Side-chain substitutions in a nanobody against a cyanobacterial helix-turn-helix protein

The site on this helix-turn-helix domain protein from Cyanobacteriota poses a problem of mixed chemistry. Flexible, positively charged lysine and arginine side chains lie among hydrophobic residues, so a binder must cover nonpolar surface without burying charges that lack a partner. All structures and outcomes here are computed, and no affinity measurement backs them.

Target sequence: MLIYEAFHNTLKRYDISGKALARVAGVSESLVSQFRHGKKGVTDEMLDNLLQAMQKIAPGARKHFCSLVAGELVEGAGVENAIKEISAEDIPELLMAIARCCKSGESQVLQV

Starting nanobody (VHH) sequence: QVQLQESGGGLVQPGGSLRLSCAASGSTISNYVLGWYRQDPGKGRELVALIDPDGDADYAGSVKGRFTISRDNAKNTVYLEMSSLKPEDTAVYYCNAILPQGGGIPLTFWGQGTQVTVSS

The predicted pose of the binder on its target:
Amino acid sequence: MLIYEAFHNTLKRYDISGKALARVAGVSESLVSQFRHGKKGVTDEMLDNLLQAMQKIAPGARKHFCSLVAGELVEGAGVENAIKEISAEDIPELLMAIARCCKSGESQVLQV
Amino acid sequence: QVQLQESGGGLVQPGGSLRLSCAASGSTISNYVLGWYRQDPGKGRELVALIDPDGDADYAGSVKGRFTISRDNAKNTVYLEMSSLKPEDTAVYYCNAILPQGGGIPLTFWGQGTQVTVSS
Repeated sequence: MLIYEAFHNTLKRYDISGKALARVAGVSESLVSQFRHGKKGVTDEMLDNLLQAMQKIAPGARKHFCSLVAGELVEGAGVENAIKEISAEDIPELLMAIARCCKSGESQVLQV
Repeated sequence: QVQLQESGGGLVQPGGSLRLSCAASGSTISNYVLGWYRQDPGKGRELVALIDPDGDADYAGSVKGRFTISRDNAKNTVYLEMSSLKPEDTAVYYCNAILPQGGGIPLTFWGQGTQVTVSS
């Protein structure tokens, strides 16, 4: 599942409107709409900002997004298990971002 | 910072109605995204309804058509009108306020919760 598809599906799963997310994240509705429909990409920093806003609106949404992304990497496995099974050479910022997404928001066991 | 206090919870029969209120103090709520959440014992809090500063509301699918969120900025209060209540709606209900920070992590504030019990 592509990143923007996982983002879109997570918003729908948790009943989060693009307007509500844009307001909480401090970005335009156009940015949210173009990204969630695959019209434009976002930077890693913008994606993290959008996911943090999503988590504030709906606890558990960030974990759900991360599990959708990881589902393409390891069939049916949990996100943390998927990350542990992937070789380090395939893990630049994207896979590290997935590991951060799986954090519940209060635990910092995996950070330095 | 804003402080939130819920009221209006209680025991109601299936099919009944309740109105929850959340009074805010310490800050005006006009720029906040406001919400109602609920929590069963041993589970995480789930979104019930959300209302933005322009008055646009979003609802969880399980409550659409039965619950209405509204805000009264002059009274610094957000409401949840609940109708056609079911035993599955039994939970502690929490008021939530989110203040966007423009490029930073949004600030989030929670009330202490009010119990709603739907039982015959």

Residues are numbered sequentially along each chain, not by an antibody scheme. In the starting model, the binder's CDR2 aspartates face the target's Ser17, Lys19 and Arg23. Its Val33 (CDR1), Tyr37 (framework), Leu50 (CDR2) and CDR3 loop cover target Val24, Gln52, Lys56 and Ile57. Each design is made from, and compared with, the current lead, initially this starting nanobody.

1. Changing isoleucine 98 to proline and glycine 102 to proline in CDR3 is predicted to be strongly deleterious. Ile98 rests against target Val24, Lys56 and Ile57, while Gly102 only grazes target Gly26. The variant has no reliable bound model. Lost hydrophobic bulk or a constrained loop backbone could be responsible.

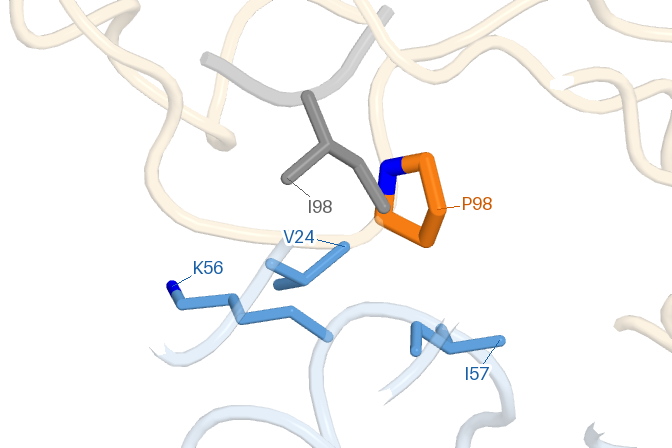
Isoleucine 98 to proline, overlaid on the earlier pose near target Val24, Lys56 and Ile57, with the old side chain gray, the new one orange and target residues blue. Dashes in these pictures mark polar contacts in a single prediction; the description keeps to bonds found in a majority of the models.

2. With aspartate 54 to arginine in CDR2, predicted binding is much weaker. Asp54 forms a salt bridge with target Arg23, and no dependable pose remains after the substitution. Reversing the charge probably turns attraction into repulsion.

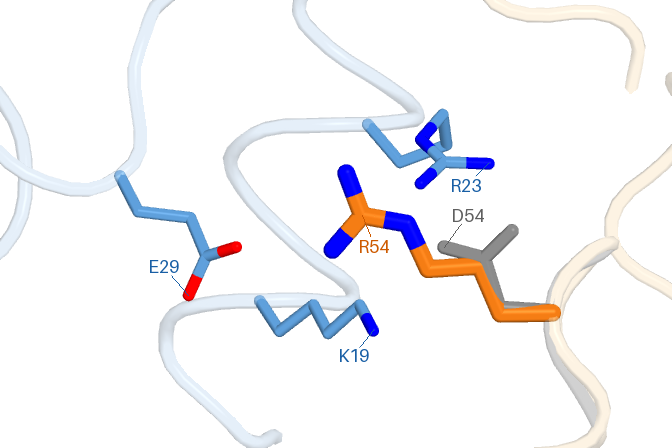
Aspartate 54 to arginine, overlaid on the earlier pose near target Lys19, Arg23 and Glu29.

3. Aspartate 56 to threonine in CDR2, with glycine 102 to serine, is predicted to be neutral, and the lead stays. Thr56 still lies against target Lys19 but cannot form the salt bridge. Ser102 skims target Gly26 as glycine does, and binder Thr108 gains contact with target Lys56. The charge at position 56 seems dispensable, unless the other changes compensate.

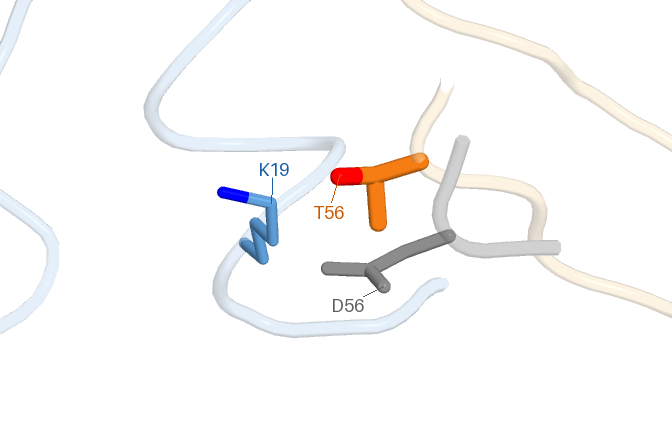
Aspartate 56 to threonine beside target Lys19.

4. Substituting aspartate 56 to tryptophan is expected to hurt. The packing and salt bridge with target Lys19 give way to an uncertain pose. Since threonine appears tolerated here, the large indole ring is a likelier cause than the missing charge.

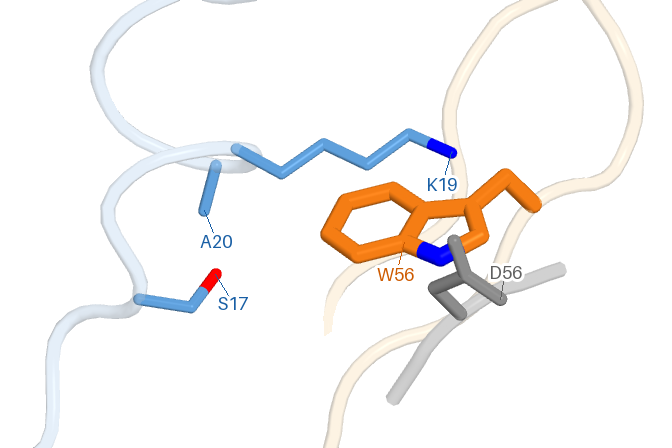
Aspartate 56 to tryptophan with target Ser17, Lys19 and Ala20.

5. For glycine 102 to arginine plus glycine 104 to proline, the modelled interaction gets far weaker. Gly102 scarcely reaches target Gly26 and Gly104 has no stable partner, so lost contacts hardly explain why the variant cannot be placed reliably. Added positive charge near a basic surface, or a stiffer CDR3, may be the cause.

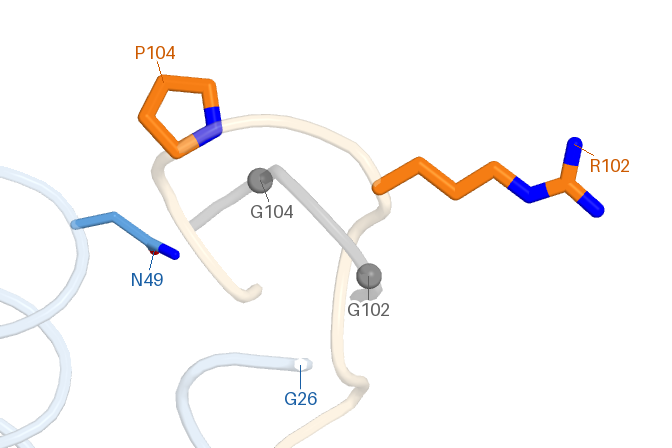
Glycine 102 to arginine and glycine 104 to proline with target Gly26 and Asn49.

6. Aspartate 52 to tyrosine and aspartate 58 to threonine, both in CDR2, are together expected to reduce affinity sharply. In the lead, Asp52 pairs with the charge of target Lys19 and Asp58 hydrogen-bonds to target Ser17. The variant finds no convincing pose, plausibly because the loop loses much of its negative charge.

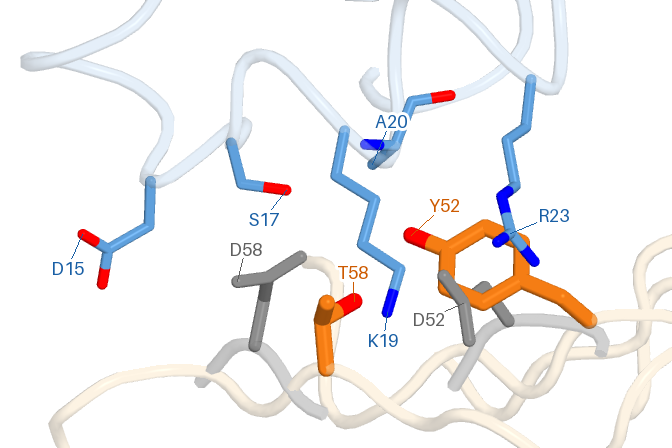
Aspartate 52 to tyrosine and aspartate 58 to threonine near target Ser17, Lys19 and Arg23.

7. Glutamine 101 to asparagine and isoleucine 105 to aspartate, both in CDR3, are together expected to enhance affinity, and this design becomes the current lead. Where Ile105 leans on target Gln52, Asp105 forms a salt bridge with target Lys56. Asn101 brushes target Val24, whereas Gln101 has no lasting contact. Binder Thr108 and Trp110 also settle against target Lys56 and Pro59, respectively. The charge pairing is a plausible contributor, but neither substitution is isolated here.

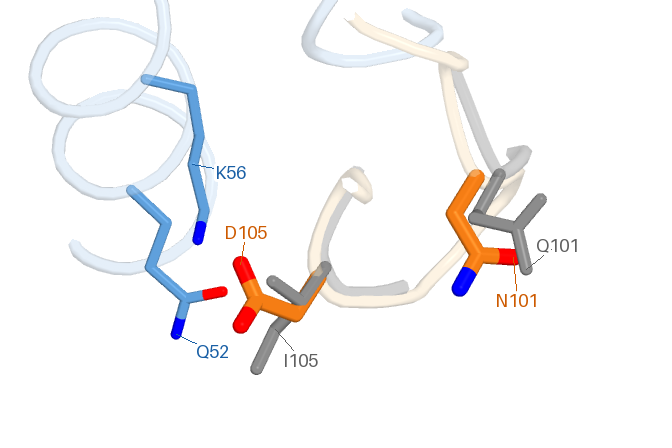
Isoleucine 105 to aspartate and glutamine 101 to asparagine with target Gln52 and Lys56.

8. Combining aspartate 52 to tryptophan, proline 53 to phenylalanine and proline 100 to valine makes predicted binding much weaker. In the current lead, Asp52 only skirts target Lys19 and Arg23, Pro53 lies on Arg23, and CDR3 Pro100 lies on Arg23 and Val24. No trustworthy pose results. The aromatic rings may crowd the target's arginine, although any of the substitutions could contribute.

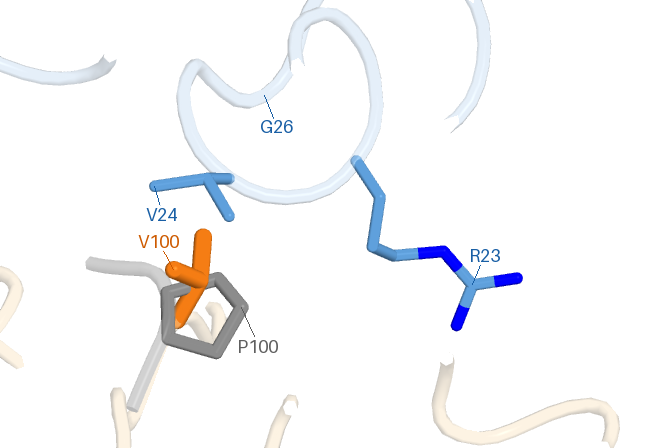
Proline 100 to valine, overlaid on the earlier pose near target Arg23, Val24 and Gly26.

9. The single substitution aspartate 58 to histidine is expected to hurt severely. Asp58 hydrogen-bonds to target Ser17, and with histidine the binding mode becomes uncertain. The bulkier, largely uncharged ring probably cannot stand in for a compact carboxylate.

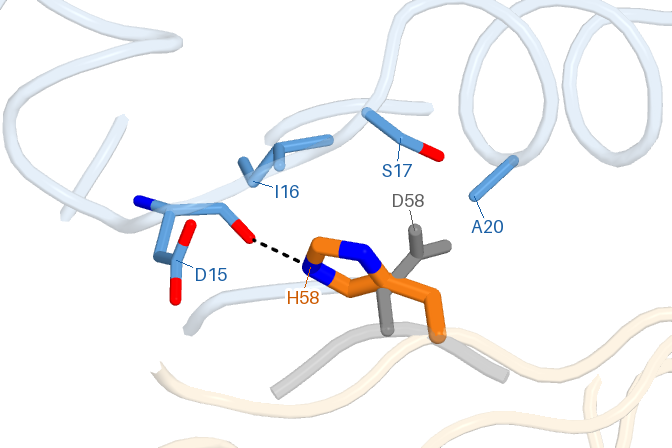
Aspartate 58 to histidine with target Asp15, Ile16, Ser17 and Ala20.

10. Aspartate 54 to tyrosine is predicted to be highly deleterious. It removes the carboxylate that pairs with target Arg23 and leaves no credible pose. Tyrosine can stack on arginine in principle, but apparently cannot replace the salt bridge here.

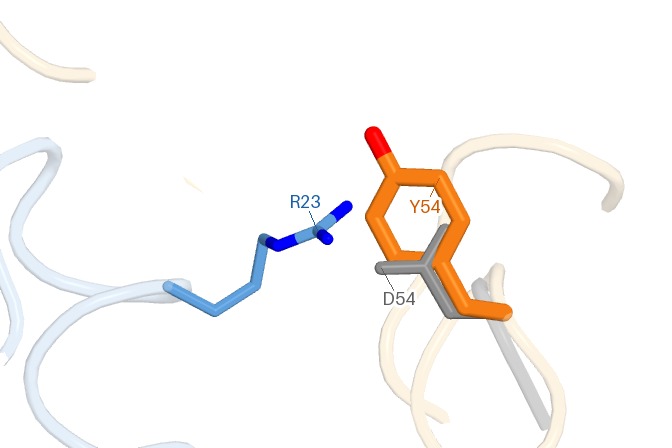
Aspartate 54 to tyrosine, overlaid on the earlier pose beside target Arg23.

11. When proline 100 to aspartate accompanies aspartate 105 to valine, the modelled interaction gets much weaker. Pro100 covers target Arg23 and Val24, and Asp105 pairs with target Lys56. The variant is not placed with confidence. It may suffer both from a charge next to the target's valine and from the missing salt bridge.

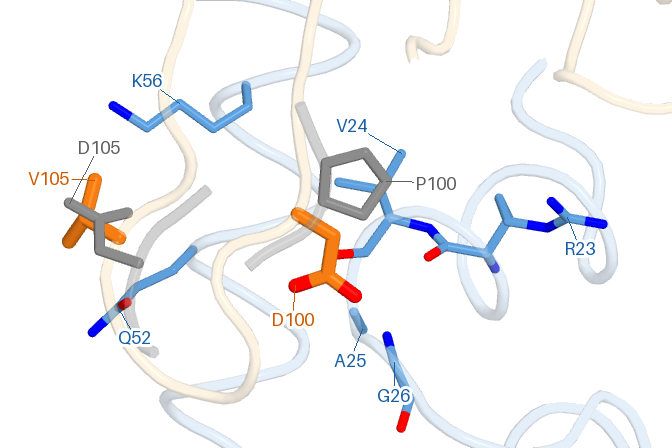
Proline 100 to aspartate and aspartate 105 to valine, overlaid on the earlier pose near target Arg23, Val24 and Lys56.

12. Predicted binding is essentially unchanged by glycine 104 to asparagine, which is not carried forward. Gly104 grazes target Asn49, and Asn104 grazes both Asn49 and Gln52. Binder Asp105 gains a backbone hydrogen bond to target Gln52. This peripheral position seems to accept a polar side chain without profiting from it.

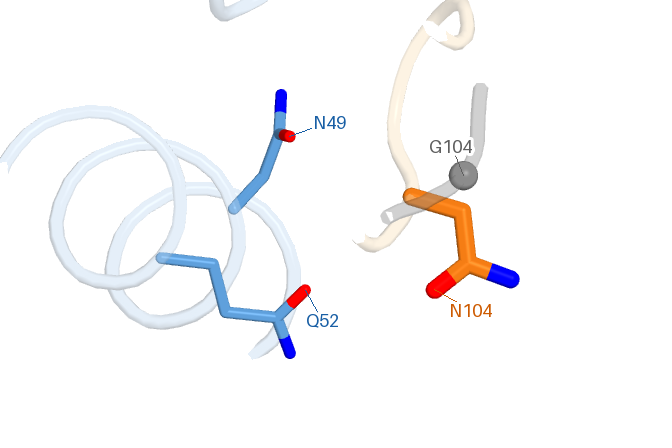
Glycine 104 to asparagine with target Asn49 and Gln52.

13. Changing proline 100 to alanine is expected to help, and this design becomes the current lead. Ala100 keeps the contact with target Val24 but gives up Arg23. Binder Val33 now meets that arginine, Leu50 meets target Ile57, and Asp54 adds a salt bridge to target Lys19, while Trp110 leaves target Pro59. The smaller residue may let CDR1 and CDR2 seat more closely.

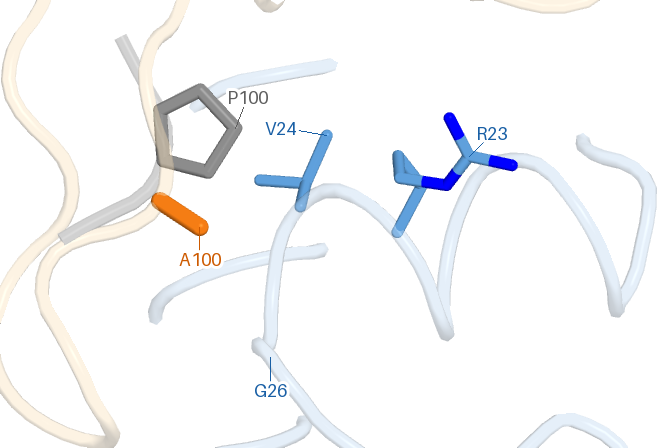
Proline 100 to alanine with target Arg23, Val24 and Gly26.

14. Aspartate 54 to serine is expected to reduce affinity greatly. Asp54 bridges to target Lys19 and Arg23, which Ser54 hardly reaches. Binder Asp52 also loses its salt bridge to Lys19, and Asp58 its hydrogen bond to the backbone of target Ser17. With small, aromatic and basic replacements all disfavored, the carboxylate itself appears to matter.

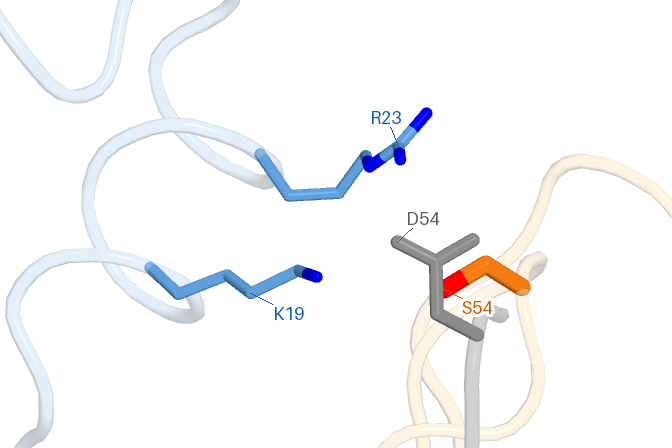
Aspartate 54 to serine with target Lys19 and Arg23.

15. With glycine 103 to serine and aspartate 105 to valine, predicted binding is far weaker. The backbone hydrogen bond from Gly103 to target Asn49 disappears, and Val105 rests on target Gln52 instead of pairing with Lys56. In CDR2, Leu50 loses target Ile57, Asp54 loses its bridge to Lys19, and Asp58 loses its bond to the Ser17 backbone. Changes in CDR3 thus seem to shift the wider interface.

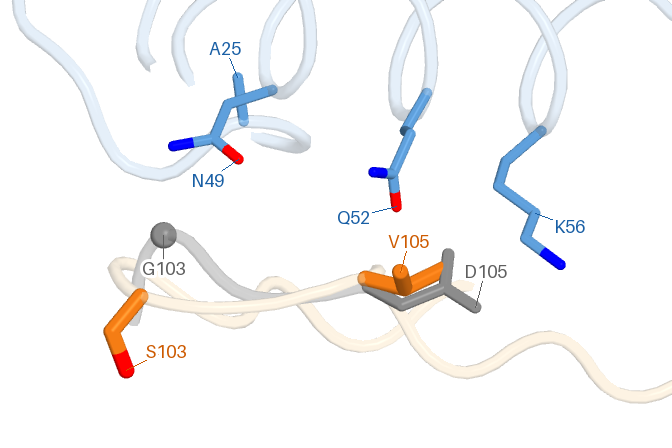
Glycine 103 to serine and aspartate 105 to valine near target Asn49, Gln52 and Lys56.

16. The combination of leucine 50 to isoleucine, glycine 103 to serine and proline 106 to arginine is predicted to be strongly deleterious. In the lead, Leu50 touches target Ile57, Gly103 bonds through its backbone to Asn49, and Pro106 nestles against Val24, Gln52 and Lys56. The variant lacks a reliable pose. Arginine beside the target's lysine is one suspect, and Ser103, shared with design 15, is another.

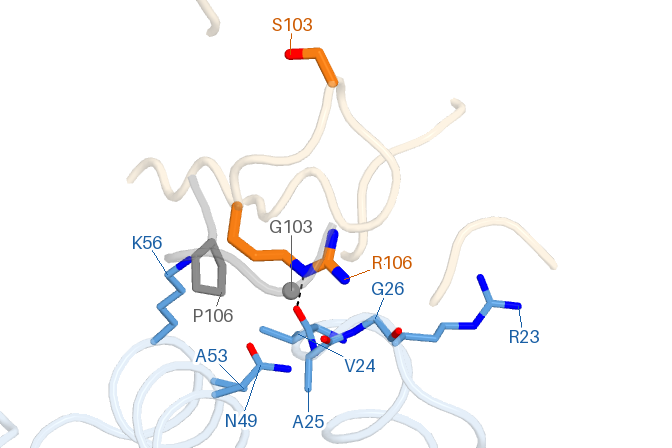
Proline 106 to arginine and glycine 103 to serine near target Val24, Asn49 and Lys56.

17. Valine 33 to serine, aspartate 52 to arginine and aspartate 58 to asparagine together make the modelled interaction much weaker. The binder moves to a different pose. Position 33 trades packing on target Arg23 and Val24 for a hydrogen bond to Asp15. Position 52 trades its salt bridge to target Lys19 for one to Asp15, and also bonds to the Lys12 backbone. Position 58 leaves target Ser17 for the Arg13 backbone. These new polar contacts apparently fail to repay the loss of the original ones.

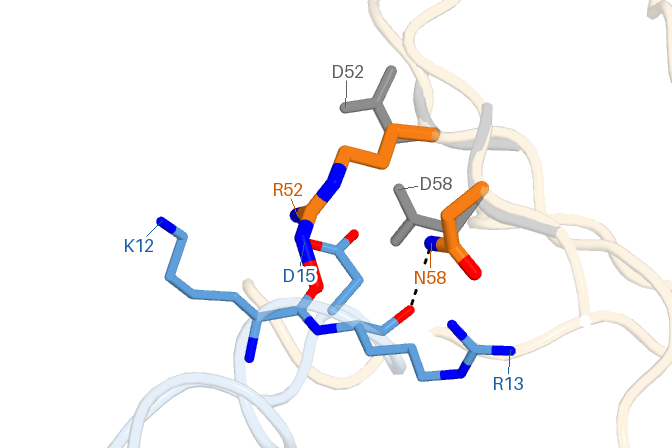
Aspartate 52 to arginine and aspartate 58 to asparagine near target Lys12, Arg13 and Asp15, with the old binder overlaid on the new pose.

18. Alanine 100 to proline, glycine 102 to serine and threonine 108 to proline are jointly predicted to be beneficial, giving a new current lead. Ser102 hydrogen-bonds to target Lys56, where Gly102 has no steady partner, and Pro108 lies on that lysine as threonine does. The restored Pro100 only skims target Arg23 and Val24, whereas alanine rests on Val24. Binder Asp52 switches its salt bridge from target Lys19 to Arg23, and framework Ala60 meets target Asp15. Binder Val33 releases Arg23 and Leu50 releases Ile57. Given designs 3 and 13, the gain probably involves Pro108 or the combination, perhaps through a loop better shaped around the lysine.

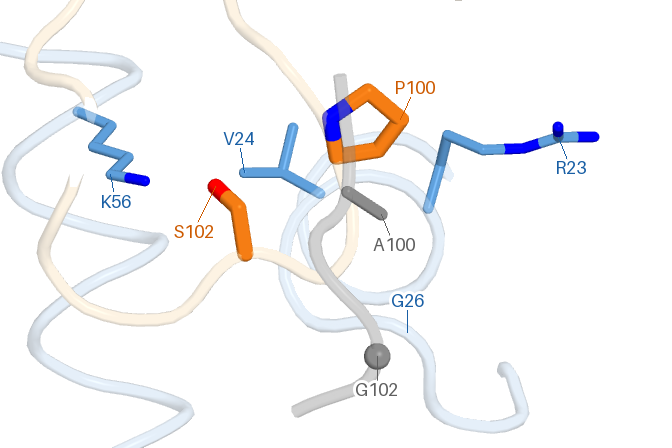
Alanine 100 to proline and glycine 102 to serine with target Arg23, Val24, Gly26 and Lys56.

19. Reverting asparagine 101 to glutamine is expected to hurt, and the lead is retained. Both residues make a backbone-to-backbone hydrogen bond with target Val24 and lie against Gly26, though binder Pro53 loses contact with target Arg23 in the variant. The local contacts do not explain the preference for the shorter amide.

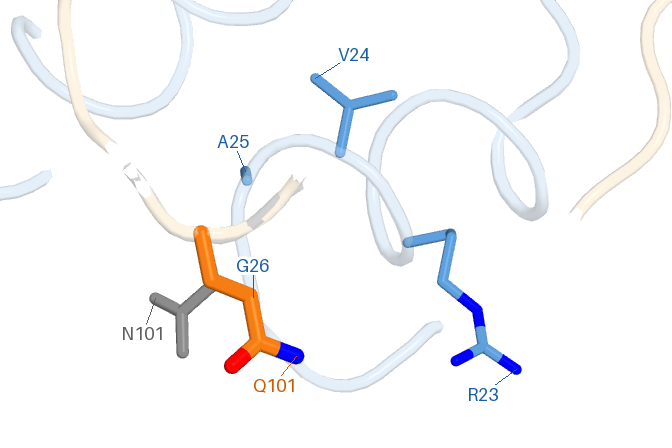
Asparagine 101 to glutamine with target Arg23, Val24, Ala25 and Gly26.

Design 18 is the best overall, with a confidently modelled interface and much stronger predicted binding than the start. Its net substitutions all lie in CDR3: glutamine 101 to asparagine, glycine 102 to serine, isoleucine 105 to aspartate and threonine 108 to proline.

Final sequence: QVQLQESGGGLVQPGGSLRLSCAASGSTISNYVLGWYRQDPGKGRELVALIDPDGDADYAGSVKGRFTISRDNAKNTVYLEMSSLKPEDTAVYYCNAILPNSGGDPLPFWGQGTQVTVSS

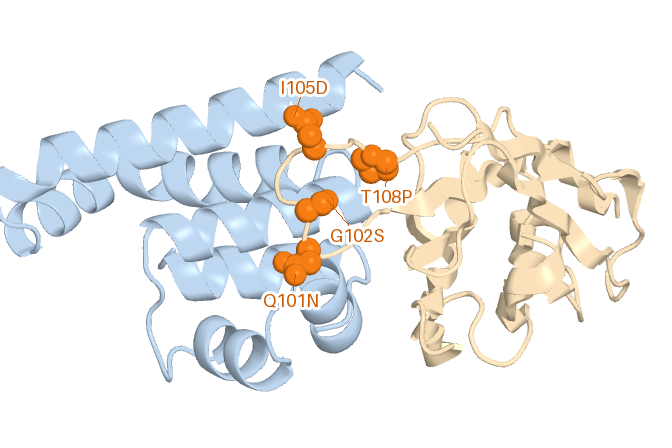
The final complex, with the target pale blue, the binder pale orange and side chains that differ from the start shown as orange spheres.

The predictions favor an acidic CDR2 facing target Ser17, Lys19 and Arg23. The clearest preferences are for aspartate at binder position 54, paired with Arg23, and at 58, which finally engages Ser17 and Lys19. Asp52 also pairs with Arg23, although it is only ever replaced alongside other residues. Position 56 appears to need modest size more than charge. Binder Val33, Tyr37 and Ile98 cover target Val24 and Ile57, and Trp110 covers Pro59, though none is tested alone.

In CDR3, the predictions favor proline or alanine at 100, asparagine at 101, and compact residues around target Lys56. That lysine hydrogen-bonds to Ser102 and the backbones of Gly103 and Pro106, and lies against Ile98 and Pro108. Asp105 belongs to every improved design, but its salt bridge is absent from the final model. The predictions disfavor aromatic replacements for the CDR2 aspartates and new arginines facing this basic site. Proline depends on position, appearing in the best design at 108 but in much weaker predicted binders at 98, 102 and 104.